Substitutions in a nanobody against a Rhizobiaceae 4'-phosphopantetheinyl transferase family protein

Target sequence: MGCILTQKADCGLDVEQIGRVDYRHLVPTVLAPEERSALLGLAEADRPDRFCEIWTLKEAYLKGRGLGISYPIRNISFSGFDGNRRCRVVGDERDDGSTWHFWSRPFAGAYSAAAAVRTQRDDVKFSATFIKDLP

Starting nanobody, numbered sequentially along the chain: DVQLVESGGGLVQAGGSLGLSCAASGTIYNTYAMGWYRQAPGKQREMVATSYVNGTTNYADSAKGRFTISRDNAKNTVYLQMNSLKPEDTAVYYCNYLRRSSSSPLTLYWGQGTQVTVSS

In silico complex, binder last:
């Protein structure tokens, strides 16, 4: 379970267990073409982790935008995994992804966590606190 | 929870046509996509066509222009019309159903498959 806190900025968070679903059968349905190409360029051992990272980023973005499950997730394309994660959104007149800031990292050895915040600020800093035993 | 039943497979000569159907039953909710995959002997299962809940579609390059996916949401049924069939289309064709929810991001269901054989 995860929680994200902001003051009046649209935000989203997602956490997913790496390898819970076999990514190979989801790639054509879920990933943008650019994401698929980048994933296939990785060593095979790294692909489950990267797929899970991309997926949690997409979910965090969608939650931050308040979009339903029918939104065309292949139209969201994440990149910048060597630095600042960013997305491009194709075919959506209300948002192209450019005002969003992203964070993602491995979590607890077996999970991937991602967050998204909409803001015009360039100095966004993400801070994460792990809470092991919630009441 | 979700059962998928494919039908319409069989033997056809090259250049011929087949129509496949797949009916989904059980607990149907939060449908994101239904689609068709295929697997030839000794090869990995590959996507052929996907119909998304928003009405859009995605086709493998090998299927474009020859295959048409369609959906009847009232019957929870997806169809694949295959025209201009080639021997390399020979495979077991599987229906799939992808559920998406906020608490379990992706759940994928498969049918048992239907054999399509295209003779030269």
């Amino acid at each position: 379970m995860g929680c994200i806190l902001t003051q009046k900025a649209d935000c989203g968070l997602d956490v997913e267990q790496i390898g819970r679903v076999d990514y190979r059968h989801l790639v054509p349905t879920v990933l943008a073409p650019e994401e698929r190409s980048a994933l296939l360029g990785l060593a095979e051992a790294d692909r489950p982790d990267r797929f899970c990272e991309i997926w949690t980023l997409k979910e965090a973005y969608l939650k931050g935008r308040g979009l339903g499950i029918s939104y065309p997730i292949r139209n969201i394309s994440f990149s910048g995994f060597d630095g600042n994660r960013r997305c491009r959104v194709v075919g959506d007149e209300r948002d192209d992804g450019s005002t969003w800031h992203f964070w993602s990292r491995p979590f607890a050895g077996a999970y991937s966590a991602a967050a998204a915040v909409r803001t015009q600020r360039d100095d966004v800093k993400f801070s994460a606190t792990f809470i092991k035993d919630l009441p | 929870d979700v059962q998928l039943v494919e039908s319409g497979g069989g033997l056809v000569q090259a250049g011929g046509s087949l129509g496949l159907s797949c009916a989904a039953s059980g607990t149907i909710y939060n449908t994101y996509a239904m689609g068709w995959y295929r697997q030839a002997p000794g090869k990995q299962r590959e996507m052929v066509a996907t119909s998304y809940v928003n009405g859009t579609t995605n086709y493998a390059d090998s299927a474009k222009g020859r295959f048409t996916i369609s959906r009847d949401n009232a019957k929870n049924t997806v169809y694949l019309q295959m025209n201009s069939l080639k021997p390399e289309d020979t495979a077991v064709y599987y229906c799939n159903y992808l559920r998406r929810s906020s608490s379990s991001p992706l759940t994928l269901y498969w049918g048992q498959g239907t054999q399509v054989t295209v003779s030269s």

All structures and binding outcomes here were computed, and none came from an assay.

1. The first candidate put glycine in place of the binder's Asn54 (CDR2) and tyrosine in place of Arg100 (CDR3). Asn54 had grazed target Ser70 and Pro72. Arg100 had formed a salt bridge with target Glu59, packed against Trp55 and Ile69, and hydrogen-bonded to the Ile69 backbone. Predicted affinity worsened. No reliable pose emerged, though losing the charge pair may have contributed.

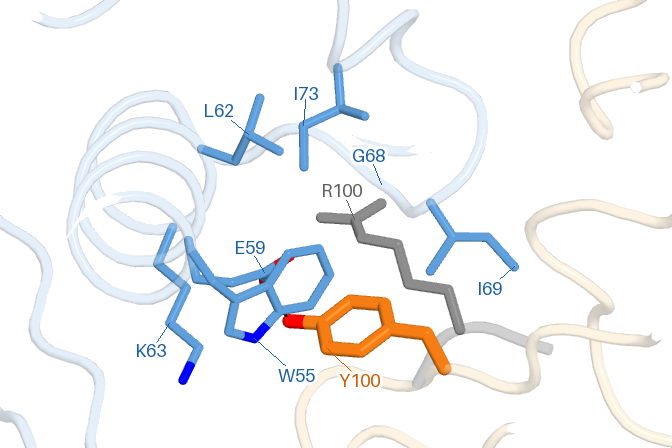
Tyrosine in place of Arg100 near target Trp55, Glu59 and Ile69, with the old side chain gray, the new one orange and target residues blue. Throughout, dashed lines are the polar contacts of just the one model drawn; the description keeps to bonds found in a majority of the models.

2. Glycine in place of Asn54 came with aspartate in place of Leu98, a CDR3 residue resting on target Leu26 and Thr29. This binder far underperformed the parent sequence in prediction. Its placement was uncertain, but burying a carboxylate against leucine would probably be costly.

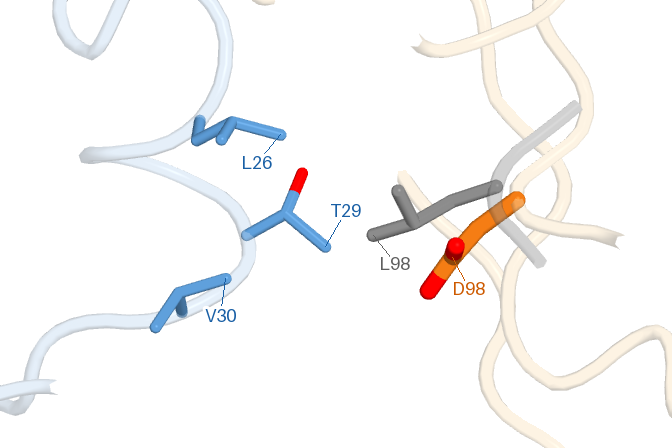
Aspartate in place of Leu98, overlaid on the parent pose, near target Leu26, Thr29 and Val30.

3. Isoleucine went in place of the peripheral Asn54, threonine in place of Leu98 and histidine in place of Arg100, altering CDR3's contacts with target Leu26 and Glu59. The modelled interaction was severely undermined, and the pose was unresolved. Shorter side chains at 98 and 100 may have left both sites underfilled.

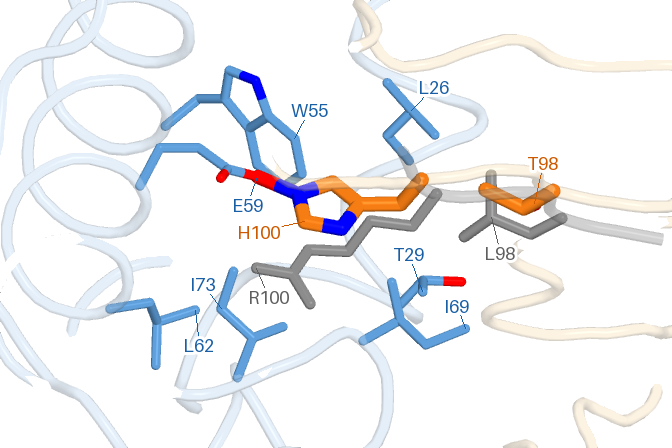
Histidine in place of Arg100 and threonine in place of Leu98, near target Leu26, Trp55 and Glu59.

4. This candidate had histidine in place of Tyr52, alanine in place of Pro105 and proline in place of Leu106. Tyr52 had packed on target Thr29 and hydrogen-bonded to its backbone, and Pro105 had lain against Arg20. Leu106 had touched target Leu26 and Trp55 while its backbone bonded to Arg20. The target was expected to be bound worse than by the parent sequence. No dependable pose resulted; proline, lacking an amide hydrogen, might have disturbed that backbone bond.

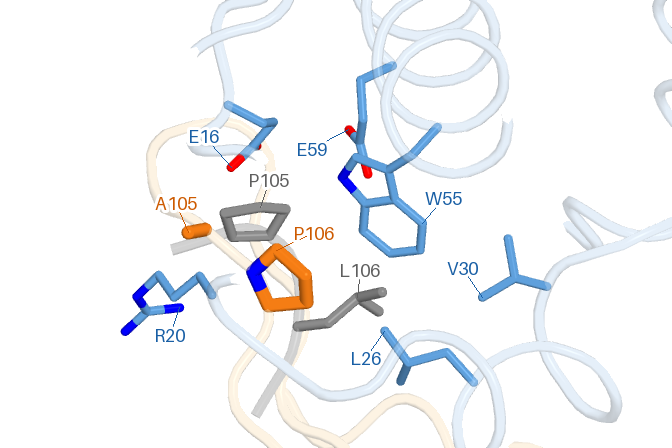
Proline in place of Leu106 and alanine in place of Pro105, near target Arg20, Leu26 and Trp55.

5. Phenylalanine in place of the lightly engaged Asn54 was paired with threonine in place of Ser104, which had no steady contact. The pair had essentially no effect on predicted binding and was not retained. Phe54 reached target Tyr71 and Pro72 while Thr104 stayed free, suggesting that extra packing at this edge was worth little.

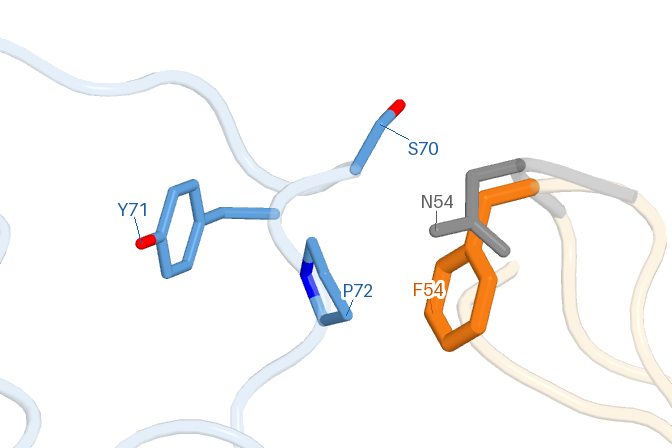
Phenylalanine in place of Asn54, near target Ser70, Tyr71 and Pro72.

6. CDR3 received histidine in place of Arg100, valine in place of Ser102 and aspartate in place of Pro105. The original residues had respectively paired with target Glu59, brushed Lys63 and packed against Arg20. Computed affinity fell, without a trustworthy pose. Histidine, short and mostly neutral, was probably a poor partner for Glu59.

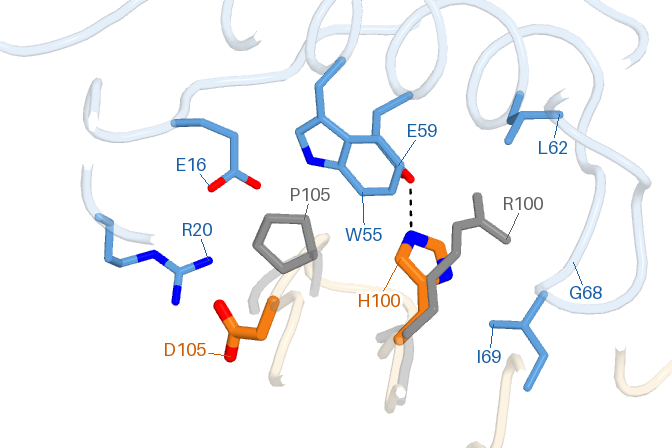
Histidine in place of Arg100 and aspartate in place of Pro105, near target Arg20, Trp55 and Glu59.

7. Valine in place of Thr31 (CDR1) and asparagine in place of Thr50 (CDR2) accompanied tyrosine in place of the salt-bridging Arg100. The threonines had only skimmed target Ile69 and Thr29, respectively. The binder was predicted to fall far short of the parent sequence. With no settled pose, contacts could not explain the size of the drop.

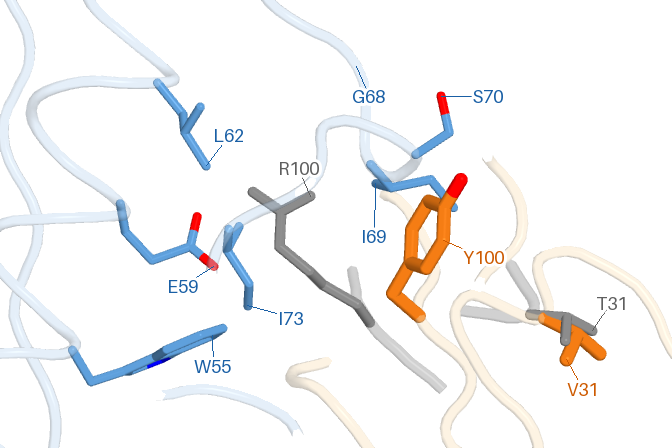
Tyrosine in place of Arg100 and valine in place of Thr31, overlaid on the parent pose, near target Trp55, Glu59 and Ile69.

8. Tyrosine in place of Arg100 was next combined with aspartate in place of Asn54 and glycine in place of Pro105, positions facing target Glu59, Ser70 and Arg20, respectively. These substitutions undermined the predicted interaction. The complex was too uncertain to assign a cause.

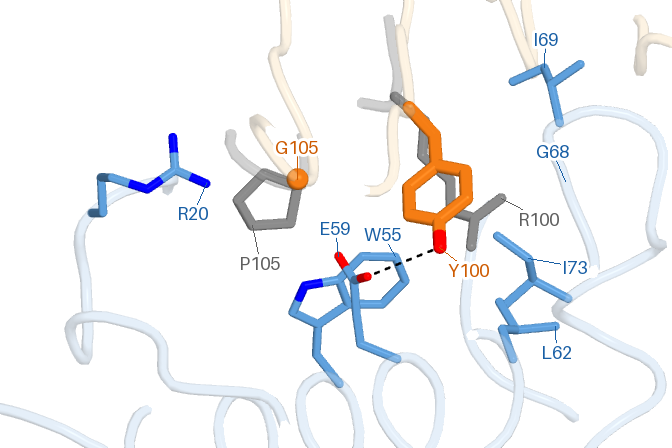
Tyrosine in place of Arg100 and glycine in place of Pro105, near target Arg20, Trp55 and Glu59.

9. This candidate carried phenylalanine in place of Tyr32, isoleucine in place of Leu98 and tyrosine in place of Arg100. Tyr32, in CDR1, had packed on target Ile73 and hydrogen-bonded to its backbone; the other two had covered Leu26, Thr29 and the area around Glu59. The target was predicted to be bound better, and this became the parent sequence. Phe32 lay against target Ile69 and Ile73, Ile98 kept Leu26, and Tyr100 packed on Trp55, Glu59 and Ile69 while hydrogen-bonding to Glu59. Since Tyr100 had appeared in earlier losing candidates, its value may have depended on the accompanying substitutions.

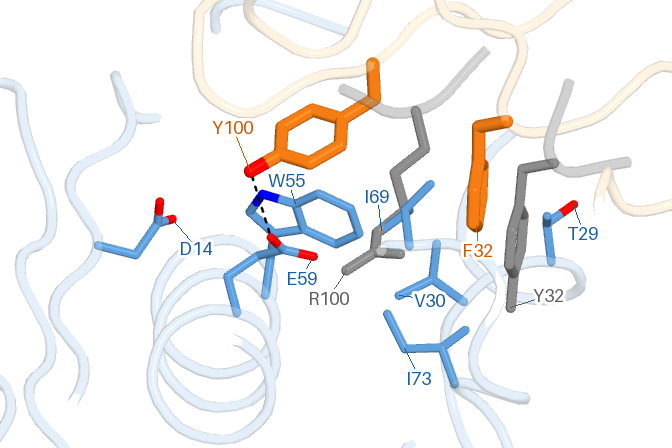
Tyrosine in place of Arg100 and phenylalanine in place of Tyr32, near target Trp55, Glu59, Ile69 and Ile73.

10. Tyrosine went in place of Phe32, which had contacted target Ile69 and Ile73, with aspartate in place of Pro105 and glutamine in place of Thr107, both beside target Arg20. Predicted binding weakened sharply. Tyr32 kept only Ile73, Gln107 made no lasting contact, and Leu106 lost its backbone bond to Arg20. Asp105 formed a salt bridge with Arg20 but sat near target Glu16, where repulsion may have offset it.

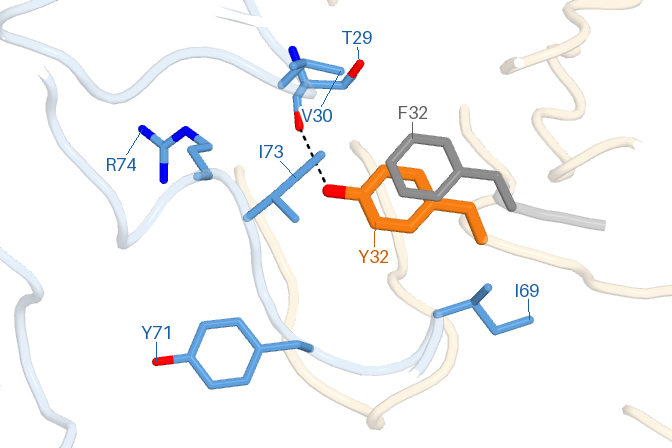
Tyrosine in place of Phe32, near target Thr29, Val30, Ile69 and Ile73.

11. The substitutions were tryptophan in place of Phe32, phenylalanine in place of Tyr52 and asparagine in place of Leu106, whose side chains had met target Ile69 and Ile73, Thr29, and Leu26 and Trp55, respectively. Modelled affinity dropped steeply, leaving no credible pose. Crowding at 32, the missing hydroxyl at 52 and polarity at 106 were all plausible causes.

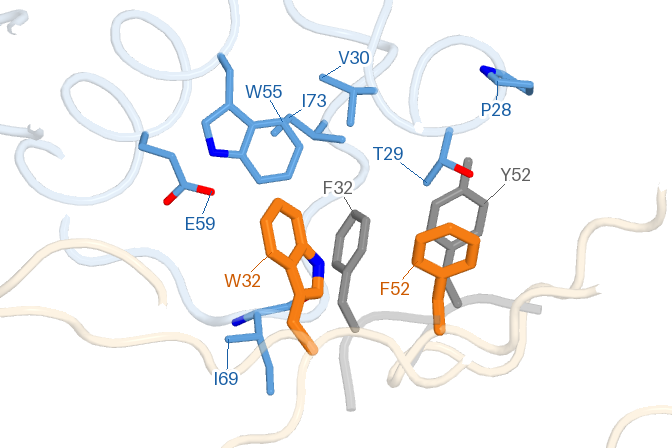
Tryptophan in place of Phe32 and phenylalanine in place of Tyr52, near target Thr29, Ile69 and Ile73.

12. Serine in place of Tyr29 and methionine in place of Thr31 changed CDR1 positions without steady contacts. Glycine also went in place of Asn54, which in this parent packed on target Ser70 and hydrogen-bonded to its backbone. The binder outperformed the parent sequence in prediction and succeeded it. Ser29 stayed free, Met31 and Gly54 only brushed target Ile69 and Ser70, and the binder's Asn58 gained packing on Arg74. With other contacts lost, these changes did not readily explain the gain.

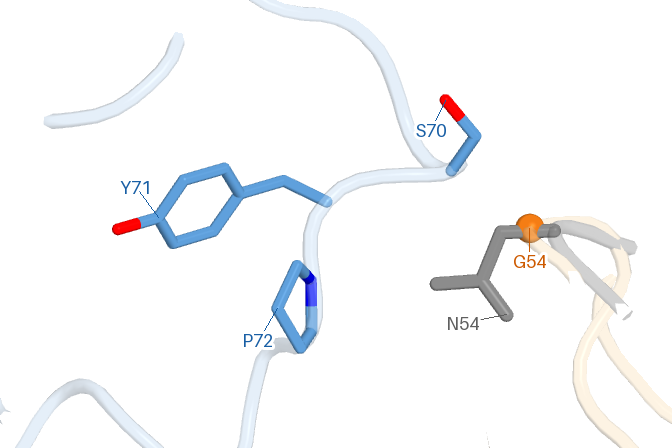
Glycine in place of Asn54, near target Ser70, Tyr71 and Pro72.

13. Tyrosine in place of Phe32, asparagine in place of Ile98 and lysine in place of Leu108 altered side chains that together covered target His25, Leu26, Thr29 and Ile69. The computed interaction was badly undermined. No clear pose formed, probably because polar groups were brought onto a largely nonpolar surface.

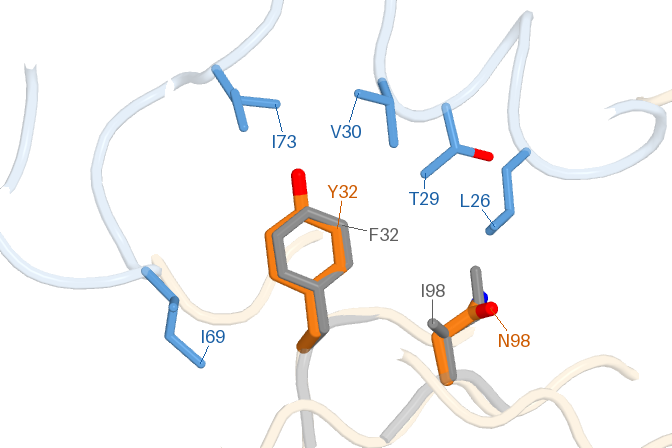
Tyrosine in place of Phe32 and asparagine in place of Ile98, overlaid on the parent pose, near target Leu26, Thr29 and Ile69.

14. Glycine went in place of Pro105, which had rested on target Arg20 and Val21, and tryptophan in place of Leu106, which had touched Leu26 and Trp55. The target was expected to be bound better, making this the new parent sequence. Trp106 spanned target Val21, Leu26, Val30 and Trp55, while Gly105 barely reached Glu16. Tyr100 exchanged its hydrogen bond to Glu59 for one to Glu16. The larger ring likely filled the hydrophobic patch more completely, perhaps helped by glycine's flexibility.

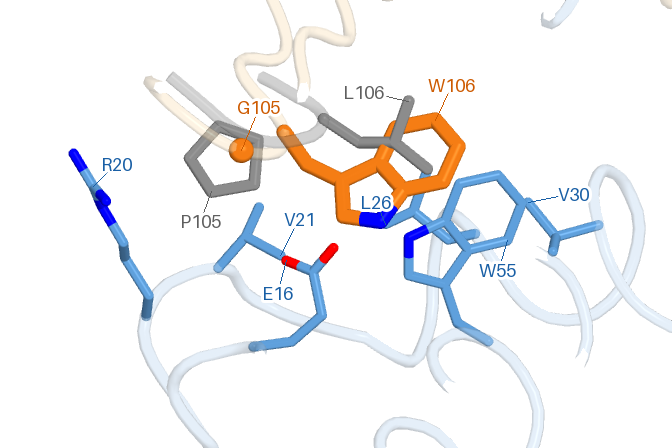
Tryptophan in place of Leu106 and glycine in place of Pro105, near target Val21, Leu26, Val30 and Trp55.

15. This candidate had tryptophan in place of Phe32, leucine in place of Gly54 and arginine in place of Trp106. Phe32 had packed on target Val30, Ile69 and Ile73, Gly54 had skimmed Ser70, and Trp106 had filled the patch beside Trp55. Predicted binding weakened greatly, with no reliable pose. A charge in that patch or excess bulk at 32 could have been responsible.

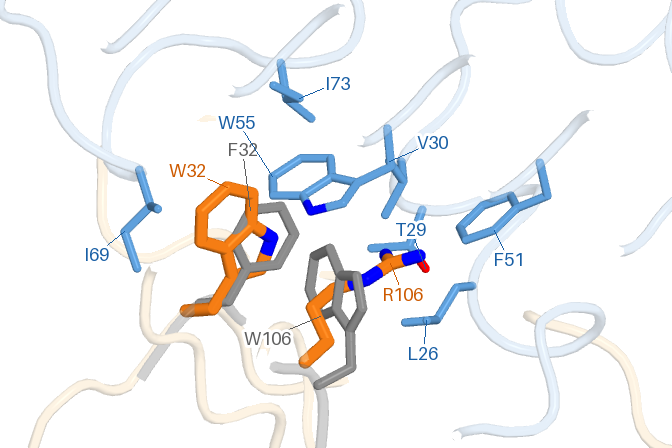
Tryptophan in place of Phe32 and arginine in place of Trp106, overlaid on the parent pose, near target Val30, Trp55 and Ile69.

16. Alanine in place of Gly54 and tyrosine in place of Ser102, both at marginal contacts, accompanied threonine in place of Tyr100. That tyrosine had hydrogen-bonded to target Glu16 and Trp55 and packed against both, plus Glu59 and Ile69. Expected affinity worsened considerably. Thr100 retained only Ile69, a loss that new packing by Ala54 on target Ser70 and Tyr102 on Lys63 apparently could not repay.

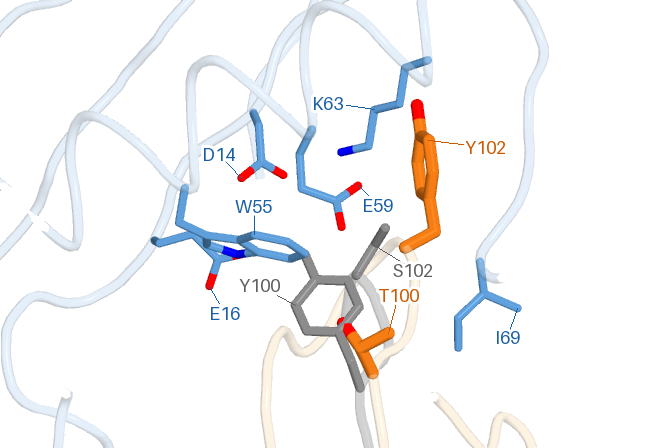
Threonine in place of Tyr100 and tyrosine in place of Ser102, near target Glu16, Trp55, Lys63 and Ile69.

17. Leucine went in place of Ile98, which had packed on target Leu26, and asparagine in place of Ser104, whose backbone had bonded to Arg20. The binder far underperformed the parent sequence in prediction. Asn104 kept that bond and Leu98 added target Thr29, but the binder's Tyr37 and Arg45 lost packing on His25, and Leu108 left Leu26. The different branching at 98 may have shifted these neighbours, though Asn104 could not be excluded.

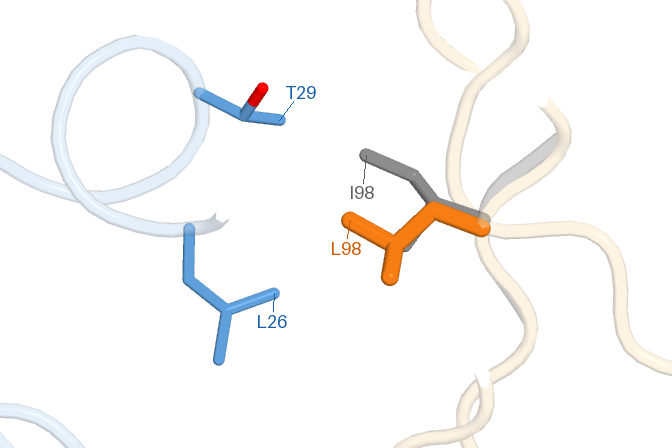
Leucine in place of Ile98, near target Leu26 and Thr29.

Candidate 14, which retained the substitutions of candidates 9 and 12, was the best overall, with a confidently modelled interface and far better predicted binding than the start.

Final sequence: DVQLVESGGGLVQAGGSLGLSCAASGTISNMFAMGWYRQAPGKQREMVATSYVGGTTNYADSAKGRFTISRDNAKNTVYLQMNSLKPEDTAVYYCNYIRYSSSSGWTLYWGQGTQVTVSS

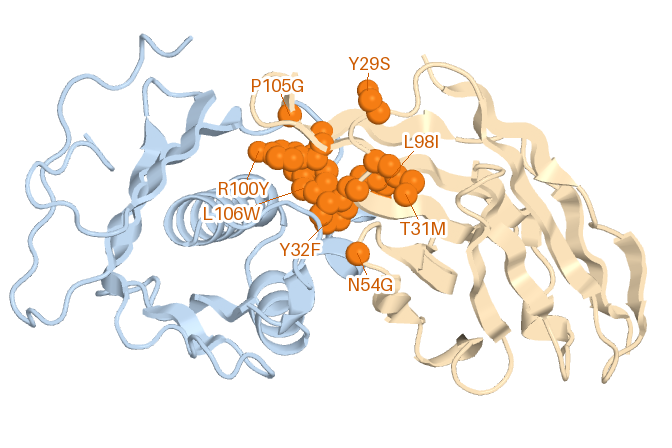
The whole final complex, with the target pale blue, the binder pale orange and side chains differing from the start as orange spheres.

The predictions favored hydrophobic coverage of target Val21, Leu26, Val30, Trp55, Ile69 and Ile73, supplied by the binder's Phe32, Ile98, Trp106 and Leu108. Alongside these, position 100 suited a long side chain with a polar tip, finally tyrosine, reaching the target's Glu16, Trp55 and Glu59. The binder's Tyr37, Tyr52 and Asn58 hydrogen-bonded to the target backbone at His25, Thr29 and Pro28, and framework Arg45, Met47 and Trp110 packed on His25 or Pro28. Extra bulk at 54 showed no predicted benefit.

The predictions disfavored candidates with polar or charged residues at 98 or 106, histidine or threonine at 100, aspartate at 105, loss of the Tyr52 hydroxyl, or anything larger in place of Phe32. Every candidate combined substitutions, so these preferences remained inferences rather than isolated effects.